# Editing a nanobody against a phage head-tail connector protein

The target is a phage gp6-like head-tail connector protein from Ligilactobacillus agilis, possibly a single domain of it.

Target sequence: MVTVEDLKNSLRIDNVEDDKLIQTFINSAESYIKSAVGKQADSLENDDRYKVAVIFLAGMYYQKRAETEVKIPYQIRSIIGQLQAEYQ

Starting nanobody: QVQLQESGGGLEQPGGSLRLSCATSGVLSSLVNVGWYRQAPGKQRELVATFYSDGTTIYADFVEGRFTISRDNAKNTVYLQMNGLRPEDTAVYYCHAMKPNPAEFRVRFYWGQGTQVTVSS

Predicted structure:
Amino acid sequence: MVTVEDLKNSLRIDNVEDDKLIQTFINSAESYIKSAVGKQADSLENDDRYKVAVIFLAGMYYQKRAETEVKIPYQIRSIIGQLQAEYQ
Amino acid sequence: QVQLQESGGGLEQPGGSLRLSCATSGVLSSLVNVGWYRQAPGKQRELVATFYSDGTTIYADFVEGRFTISRDNAKNTVYLQMNGLRPEDTAVYYCHAMKPNPAEFRVRFYWGQGTQVTVSS
């Protein structure tokens, strides 16, 4: 499970002011990846590739929150593809 | 494209109430992280309240139980009921939403133009 602390460590955030906001972006990243992977998404929670993808995507949401879009990078798309193949 | 239009702001006395509305031009159920932010002069935009993707709600700590977010999917509208207003709640309130597009490998962010809430001292 990805926590607010996991994301803050990844982004080197050392305060609590955005904790609720960070939590919403973690939730949105999890929802996006689970939807993209499909049927067996609930079994993903302890897969390290899933956790890495969630942290990366939520971090992008946070860093780019004032922009109009986030494009999913190839590295995350590759992880999603691996998970789709293994969690059918 | 999704357009967000806020309404319901205005001038209020301390302890008073306002209800903000955010009309969406798209299907509300296709949007995620639908919610409200605010920005006071000279400050950064901050979260007020939002829905998680599973429909549960999250509120900033400063809300302290005074505000309630809700939605009406049939009307494609999100609401913020603001009770117990304080002068420090004075800000422009913005509606915000995210729309995933997995086929294009992107997520789009939408902001309304904002509605002013002013609480007199």

The site had two parts. A helical face, including target K20, L21, T24, N27 and S28, met the nanobody's framework, CDR1 and CDR2. CDR3 lay against target Y32 and Y61 and paired its backbone with the target's T68 to I72 stretch. Numbering runs sequentially along each chain, not by an antibody scheme.

All structures and outcomes here come from computer prediction, with no laboratory measurement behind them. Each design was compared with the reference, the best design up to that point. Edits always name binder residues.

## F105L/F109W

F105L/F109W ranked far lower than the starting nanobody. In CDR3, F105 had rested against target I72 and R77, and F109 against target Y61, V70 and the loop around R65. One ring was removed and the other enlarged, but the complex could not be modelled reliably, so neither edit could be singled out.

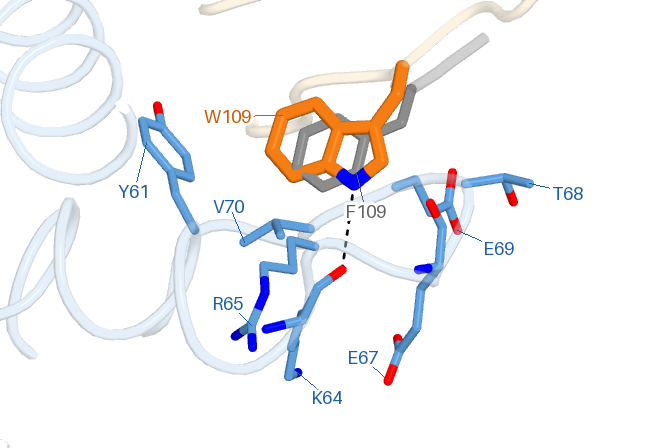
F109W beside target Y61, R65 and V70, with the old side chain in gray, the new one in orange and target residues in blue. Each close-up shows one of several predicted models, with close polar atoms joined by dashes; the description keeps to bonds found in a majority of the models.

## F105W/F109Y

F105W/F109Y left the ranking about level, and the reference stood. W105 kept the old contacts and also reached target I80. Y109 lost target K64 and E67 and traded its packing against target Y61 for a hydrogen bond to that residue's backbone. Both positions seemed able to take other aromatic rings.

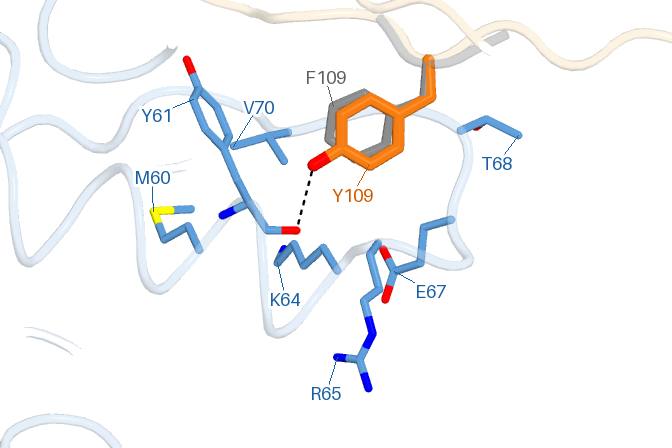
F109Y with target Y61, R65, T68 and V70.

## M98I/R106T

With M98I/R106T, the nanobody was expected to be a weaker binder. In CDR3, M98 had touched target F25 and Y61, while R106 formed a salt bridge with target E69 despite lying near the like-charged K71. Threonine cannot supply that charge pairing, a possible cost, though no dependable pose emerged to show it.

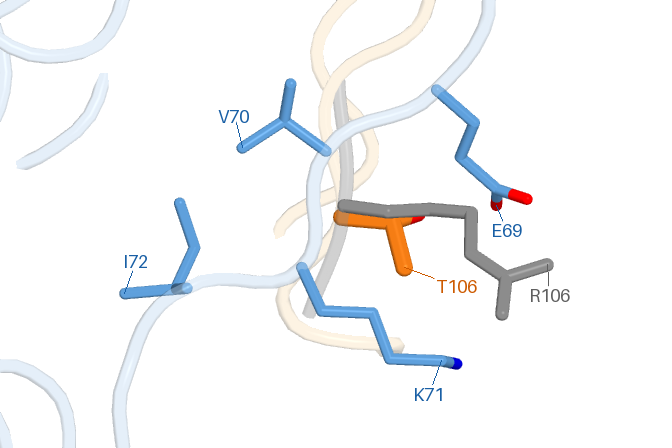
R106T near target E69 and K71.

## S53R/R106I

S53R/R106I also ranked lower. CDR2's S53 had hydrogen-bonded to target N27, whereas R53 found no lasting partner. I106 lay against target E69 without a salt bridge, and binder M98 picked up target S28. Both designs that replaced R106 had fallen, which suggested that its charge helped, although each carried a second edit.

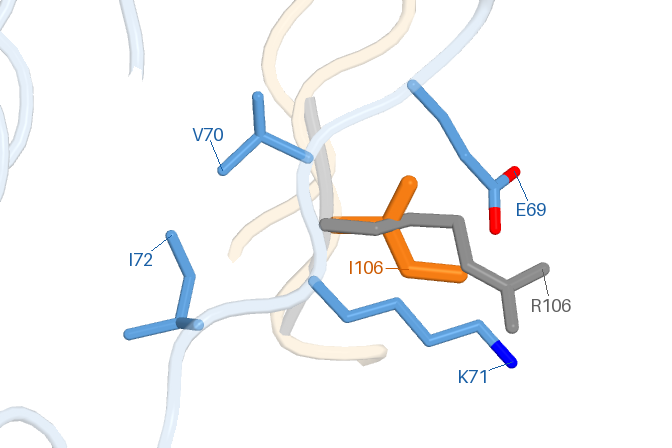
R106I alongside target E69, V70 and K71.

## T50E/V107Y

A weaker binder was predicted for T50E/V107Y. In CDR2, E50 still touched target T24 but brought a charge with no salt-bridge partner. In CDR3, Y107 kept its backbone bond to target V70 and reached target L57 and I72 in place of Y32.

Nearby residues gained contacts, but binder M98 lost target F25, and binder F109 lost its packing against target T68 and V70. The large ring may have displaced its neighbours.

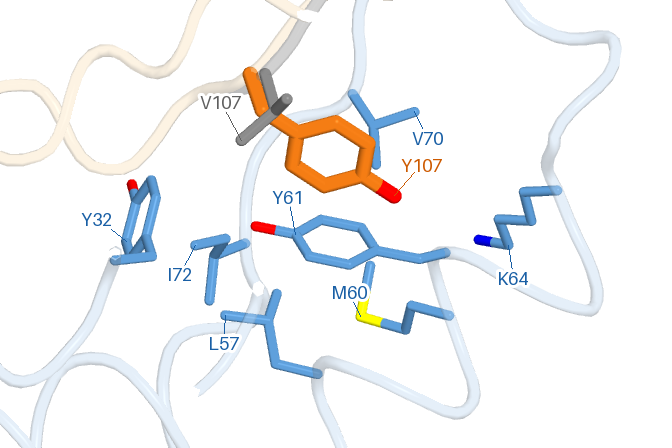
V107Y among target Y32, L57, Y61, V70 and I72.

## S53L/P100D

S53L/P100D ranked higher and became the reference. L53 gave up serine's hydrogen bonds to target N27 and made no consistent contact, while D100 in CDR3 lay against target Y32 as proline had. Binder V32 and M98 gained target S28, and binder L47 gained target T24. The nanobody may have settled differently against the helix, but the edited residues' own contacts did not explain the gain.

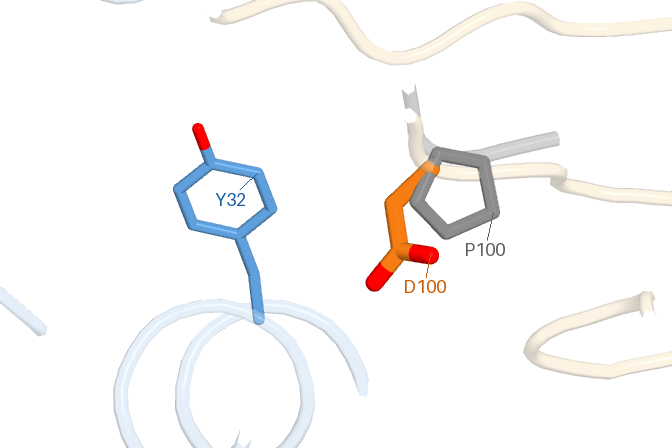
P100D next to target Y32.

## I58W

I58W was expected to be a much weaker binder. CDR2's I58 had fitted against target K20, Q23 and T24, and with tryptophan the model found no trustworthy placement. As a lone edit, it suggested that this spot on the helix suits a compact hydrophobic side chain and has little room for a double ring.

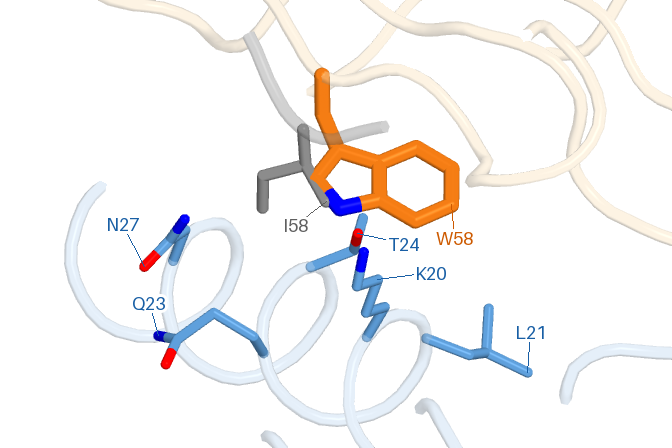
I58W facing target K20, Q23 and T24.

## R108N/F109W

The ranking hardly moved with R108N/F109W, and neither edit was kept. N108 replaced a salt bridge to target E69 with a hydrogen bond. W109 kept target Y61, T68 and V70 and exchanged R65 for E69, while binder Y52 lost its packing against target T24. Tryptophan could therefore fit at 109, casting suspicion on F105L in the earlier pair, although the reference had since changed.

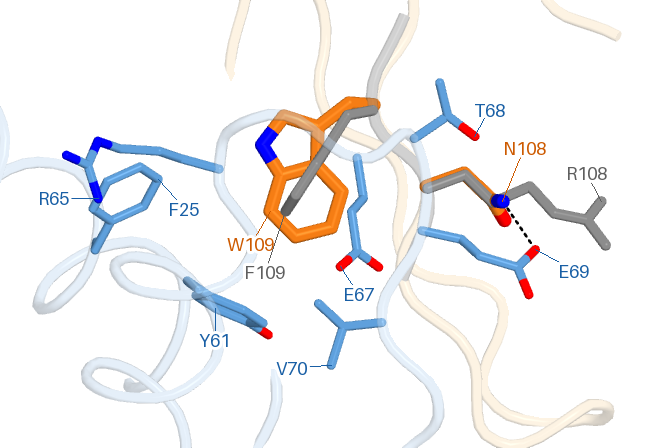
R108N/F109W with target Y61, R65, T68, E69 and V70.

## F105M

On its own, F105M ranked lower. Methionine preserved the backbone hydrogen bond to target I72 and the contact with target R77, but no longer packed against I72. A broad, flat ring probably covers both residues better than a slim, flexible chain, consistent with the earlier tolerance of W105.

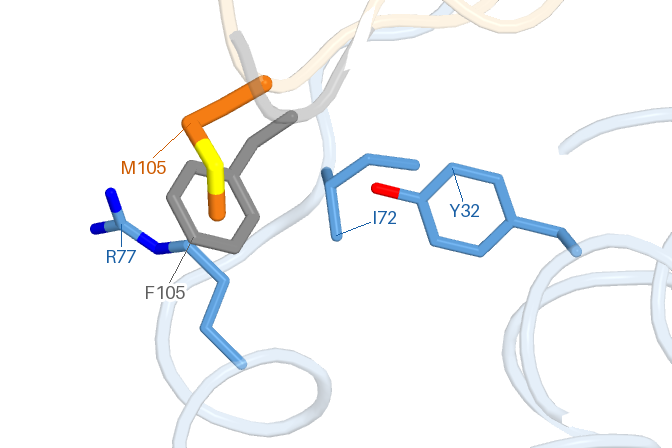
F105M beside target I72 and R77.

## N33D/F109L

N33D/F109L fell far below the reference in rank. CDR1's N33 had hydrogen-bonded to target S28, and F109 had lain against target Y61, R65, T68 and V70. The predicted arrangement was too uncertain to read. The new negative charge, the missing ring or both could have been responsible.

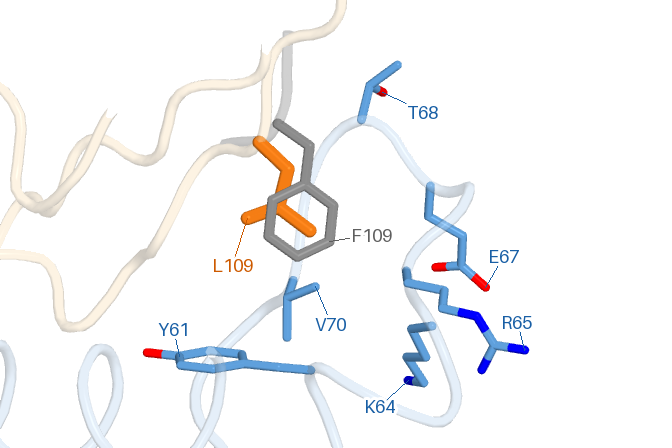
F109L near target Y61, R65, T68 and V70.

## F109G

A much weaker binder was expected from F109G, which also gave no reliable pose. Glycine removes the side chain and makes the backbone more flexible, just where it had bonded to target T68. Since tyrosine and tryptophan had been accommodated, an aromatic ring at 109 probably anchored this end of CDR3.

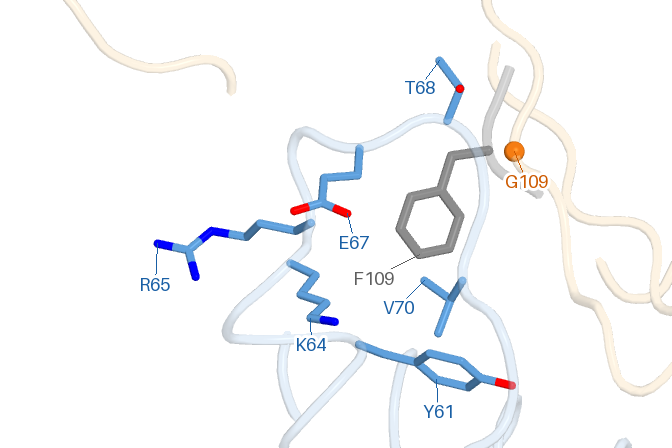
F109G with target Y61, R65, T68 and V70.

## M98I/V107T

M98I/V107T was expected to be a stronger binder and became the reference. Threonine resembles valine in shape but carries a hydroxyl, and T107 hydrogen-bonded to target Y61. It kept the backbone bond to target V70 while losing contact with target Y32.

I98 only grazed target F25 and S28, where methionine had met S28 and Y61. Binder N33 lost its bond to target S28, and binder Y52 its packing against target T24. The new hydrogen bond was a plausible source of the gain, but the pair did not isolate it.

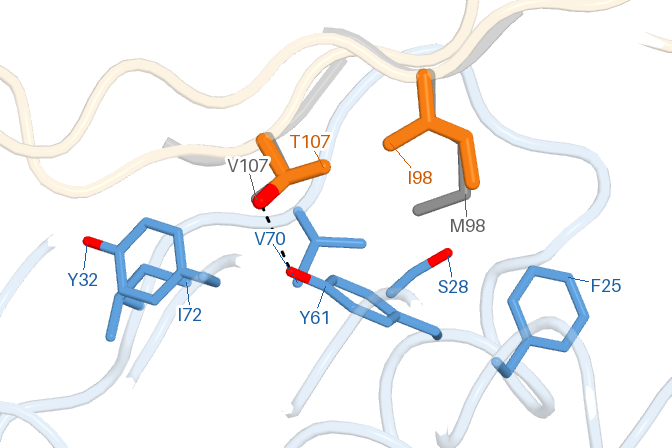
M98I/V107T among target F25, S28, Y61 and V70.

## T107I

The single edit T107I ranked far lower, and the model could not place the nanobody with confidence. Isoleucine cannot form threonine's hydrogen bond to target Y61, and its extra bulk may fit poorly there. Size alone was an incomplete explanation, since the larger Y107 had retained a pose in an earlier background.

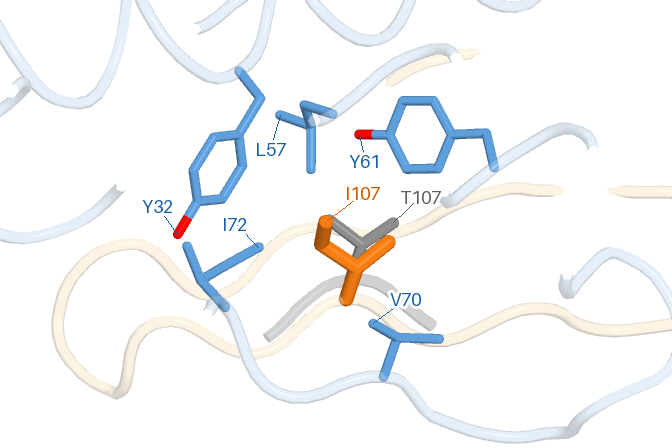
T107I beside target Y32, Y61 and V70.

## V32N/T107V

V32N/T107V was predicted to be a weaker binder. In CDR1, V32 had rested against target S28, whereas N32 merely brushed target S31. V107 regained target Y32 but lost the hydrogen bond to target Y61, and binder Y52 recovered its packing against target T24. The result fitted a useful hydroxyl at 107, though V32N may have shared the cost.

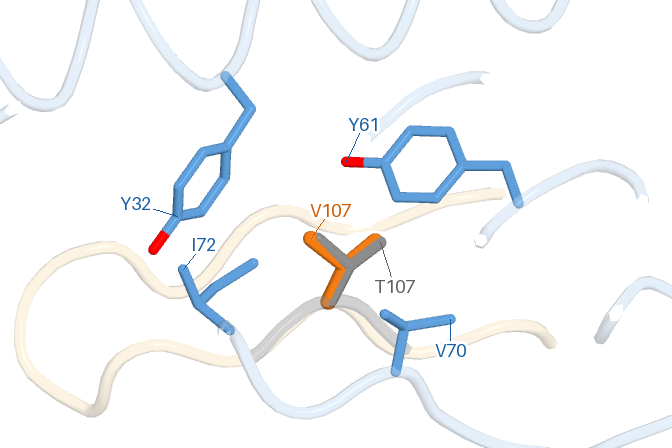
T107V with target Y32, Y61 and V70.

## V32Y/Y52W

V32Y/Y52W ranked far lower. The new tyrosine at binder position 32 left target S28 and scarcely reached S31. In CDR2, W52 lay against target T24 and N27 without the old hydrogen bond to the T24 backbone. Two enlarged side chains may have kept the loops from seating well against the helix.

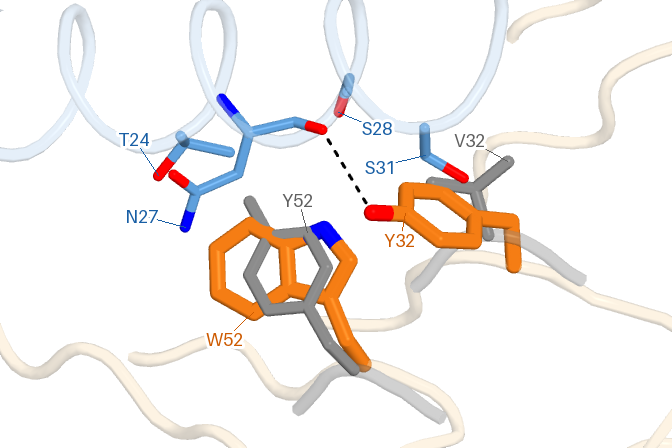
V32Y/Y52W facing target T24, N27, S28 and S31.

## Y52F

Y52F, by itself, was expected to be a stronger binder and became the reference. Removing the hydroxyl ended the hydrogen bond to the backbone of target T24, but the ring now lay against T24 as well as N27. A buried hydroxyl must give up its bonds to water, so a plain ring may have been the better bargain. It also made the lost bond an unlikely cause of the fall with V32Y/Y52W.

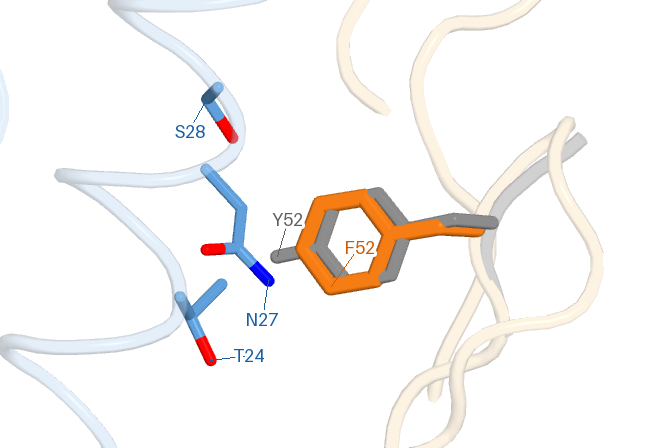
Y52F against target T24, N27 and S28.

## V32T/F105Y

V32T/F105Y ranked about the same, leaving the reference in place. T32 touched target S28 as valine had, and Y105 retained the contacts with target I72 and R77. Both edits roughly preserved shape, and neither hydroxyl found a hydrogen-bond partner on the target.

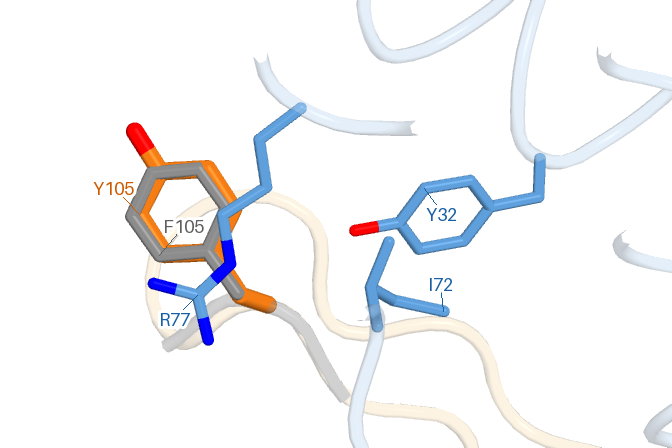
F105Y beside target I72 and R77.

## The best design and what the target wants

The best design carried Y52F, S53L, M98I, P100D and V107T. It ranked far higher than the start, and its interface was predicted with confidence.

Final sequence: QVQLQESGGGLEQPGGSLRLSCATSGVLSSLVNVGWYRQAPGKQRELVATFFLDGTTIYADFVEGRFTISRDNAKNTVYLQMNGLRPEDTAVYYCHAIKDNPAEFRTRFYWGQGTQVTVSS

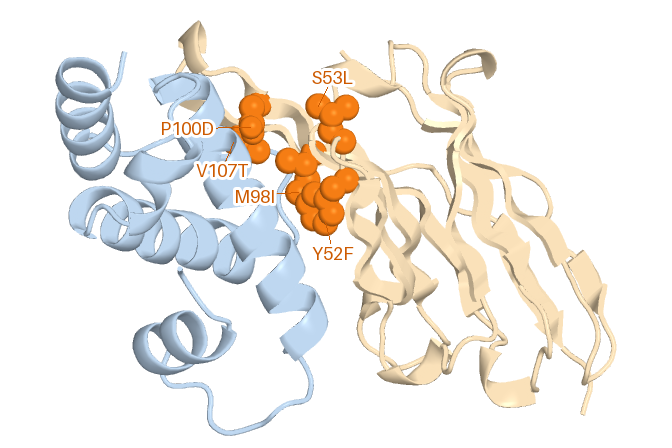
The final complex, with the target in pale blue, the binder in pale orange and side chains that differ from the start as orange spheres.

The predictions favor a CDR3 that bonds backbone to backbone with target T68, V70 and I72. Along it, they favor aromatic rings at binder positions 105 and 109, with threonine at 107 to hydrogen-bond to target Y61. Arginines at 106 and 108 paired with target E69, although asparagine at 108 seemed tolerable. I98 touched target F25, and D100 bonded to the backbone of target Y32 in the final model, but neither edit was tested alone.

On the helical face, they favor phenylalanine at binder position 52 over target T24 and N27, isoleucine at 58, and a small branched side chain at 32 against target S28. Framework Y37 and L47 met target L21, and binder D61 formed a salt bridge with target K20, but these were never varied.

The clearest things to avoid were tryptophan at 58, methionine at 105, isoleucine at 107 and glycine at 109. Paired edits also argued, less firmly, against enlarging both 32 and 52 or removing the charge at 106.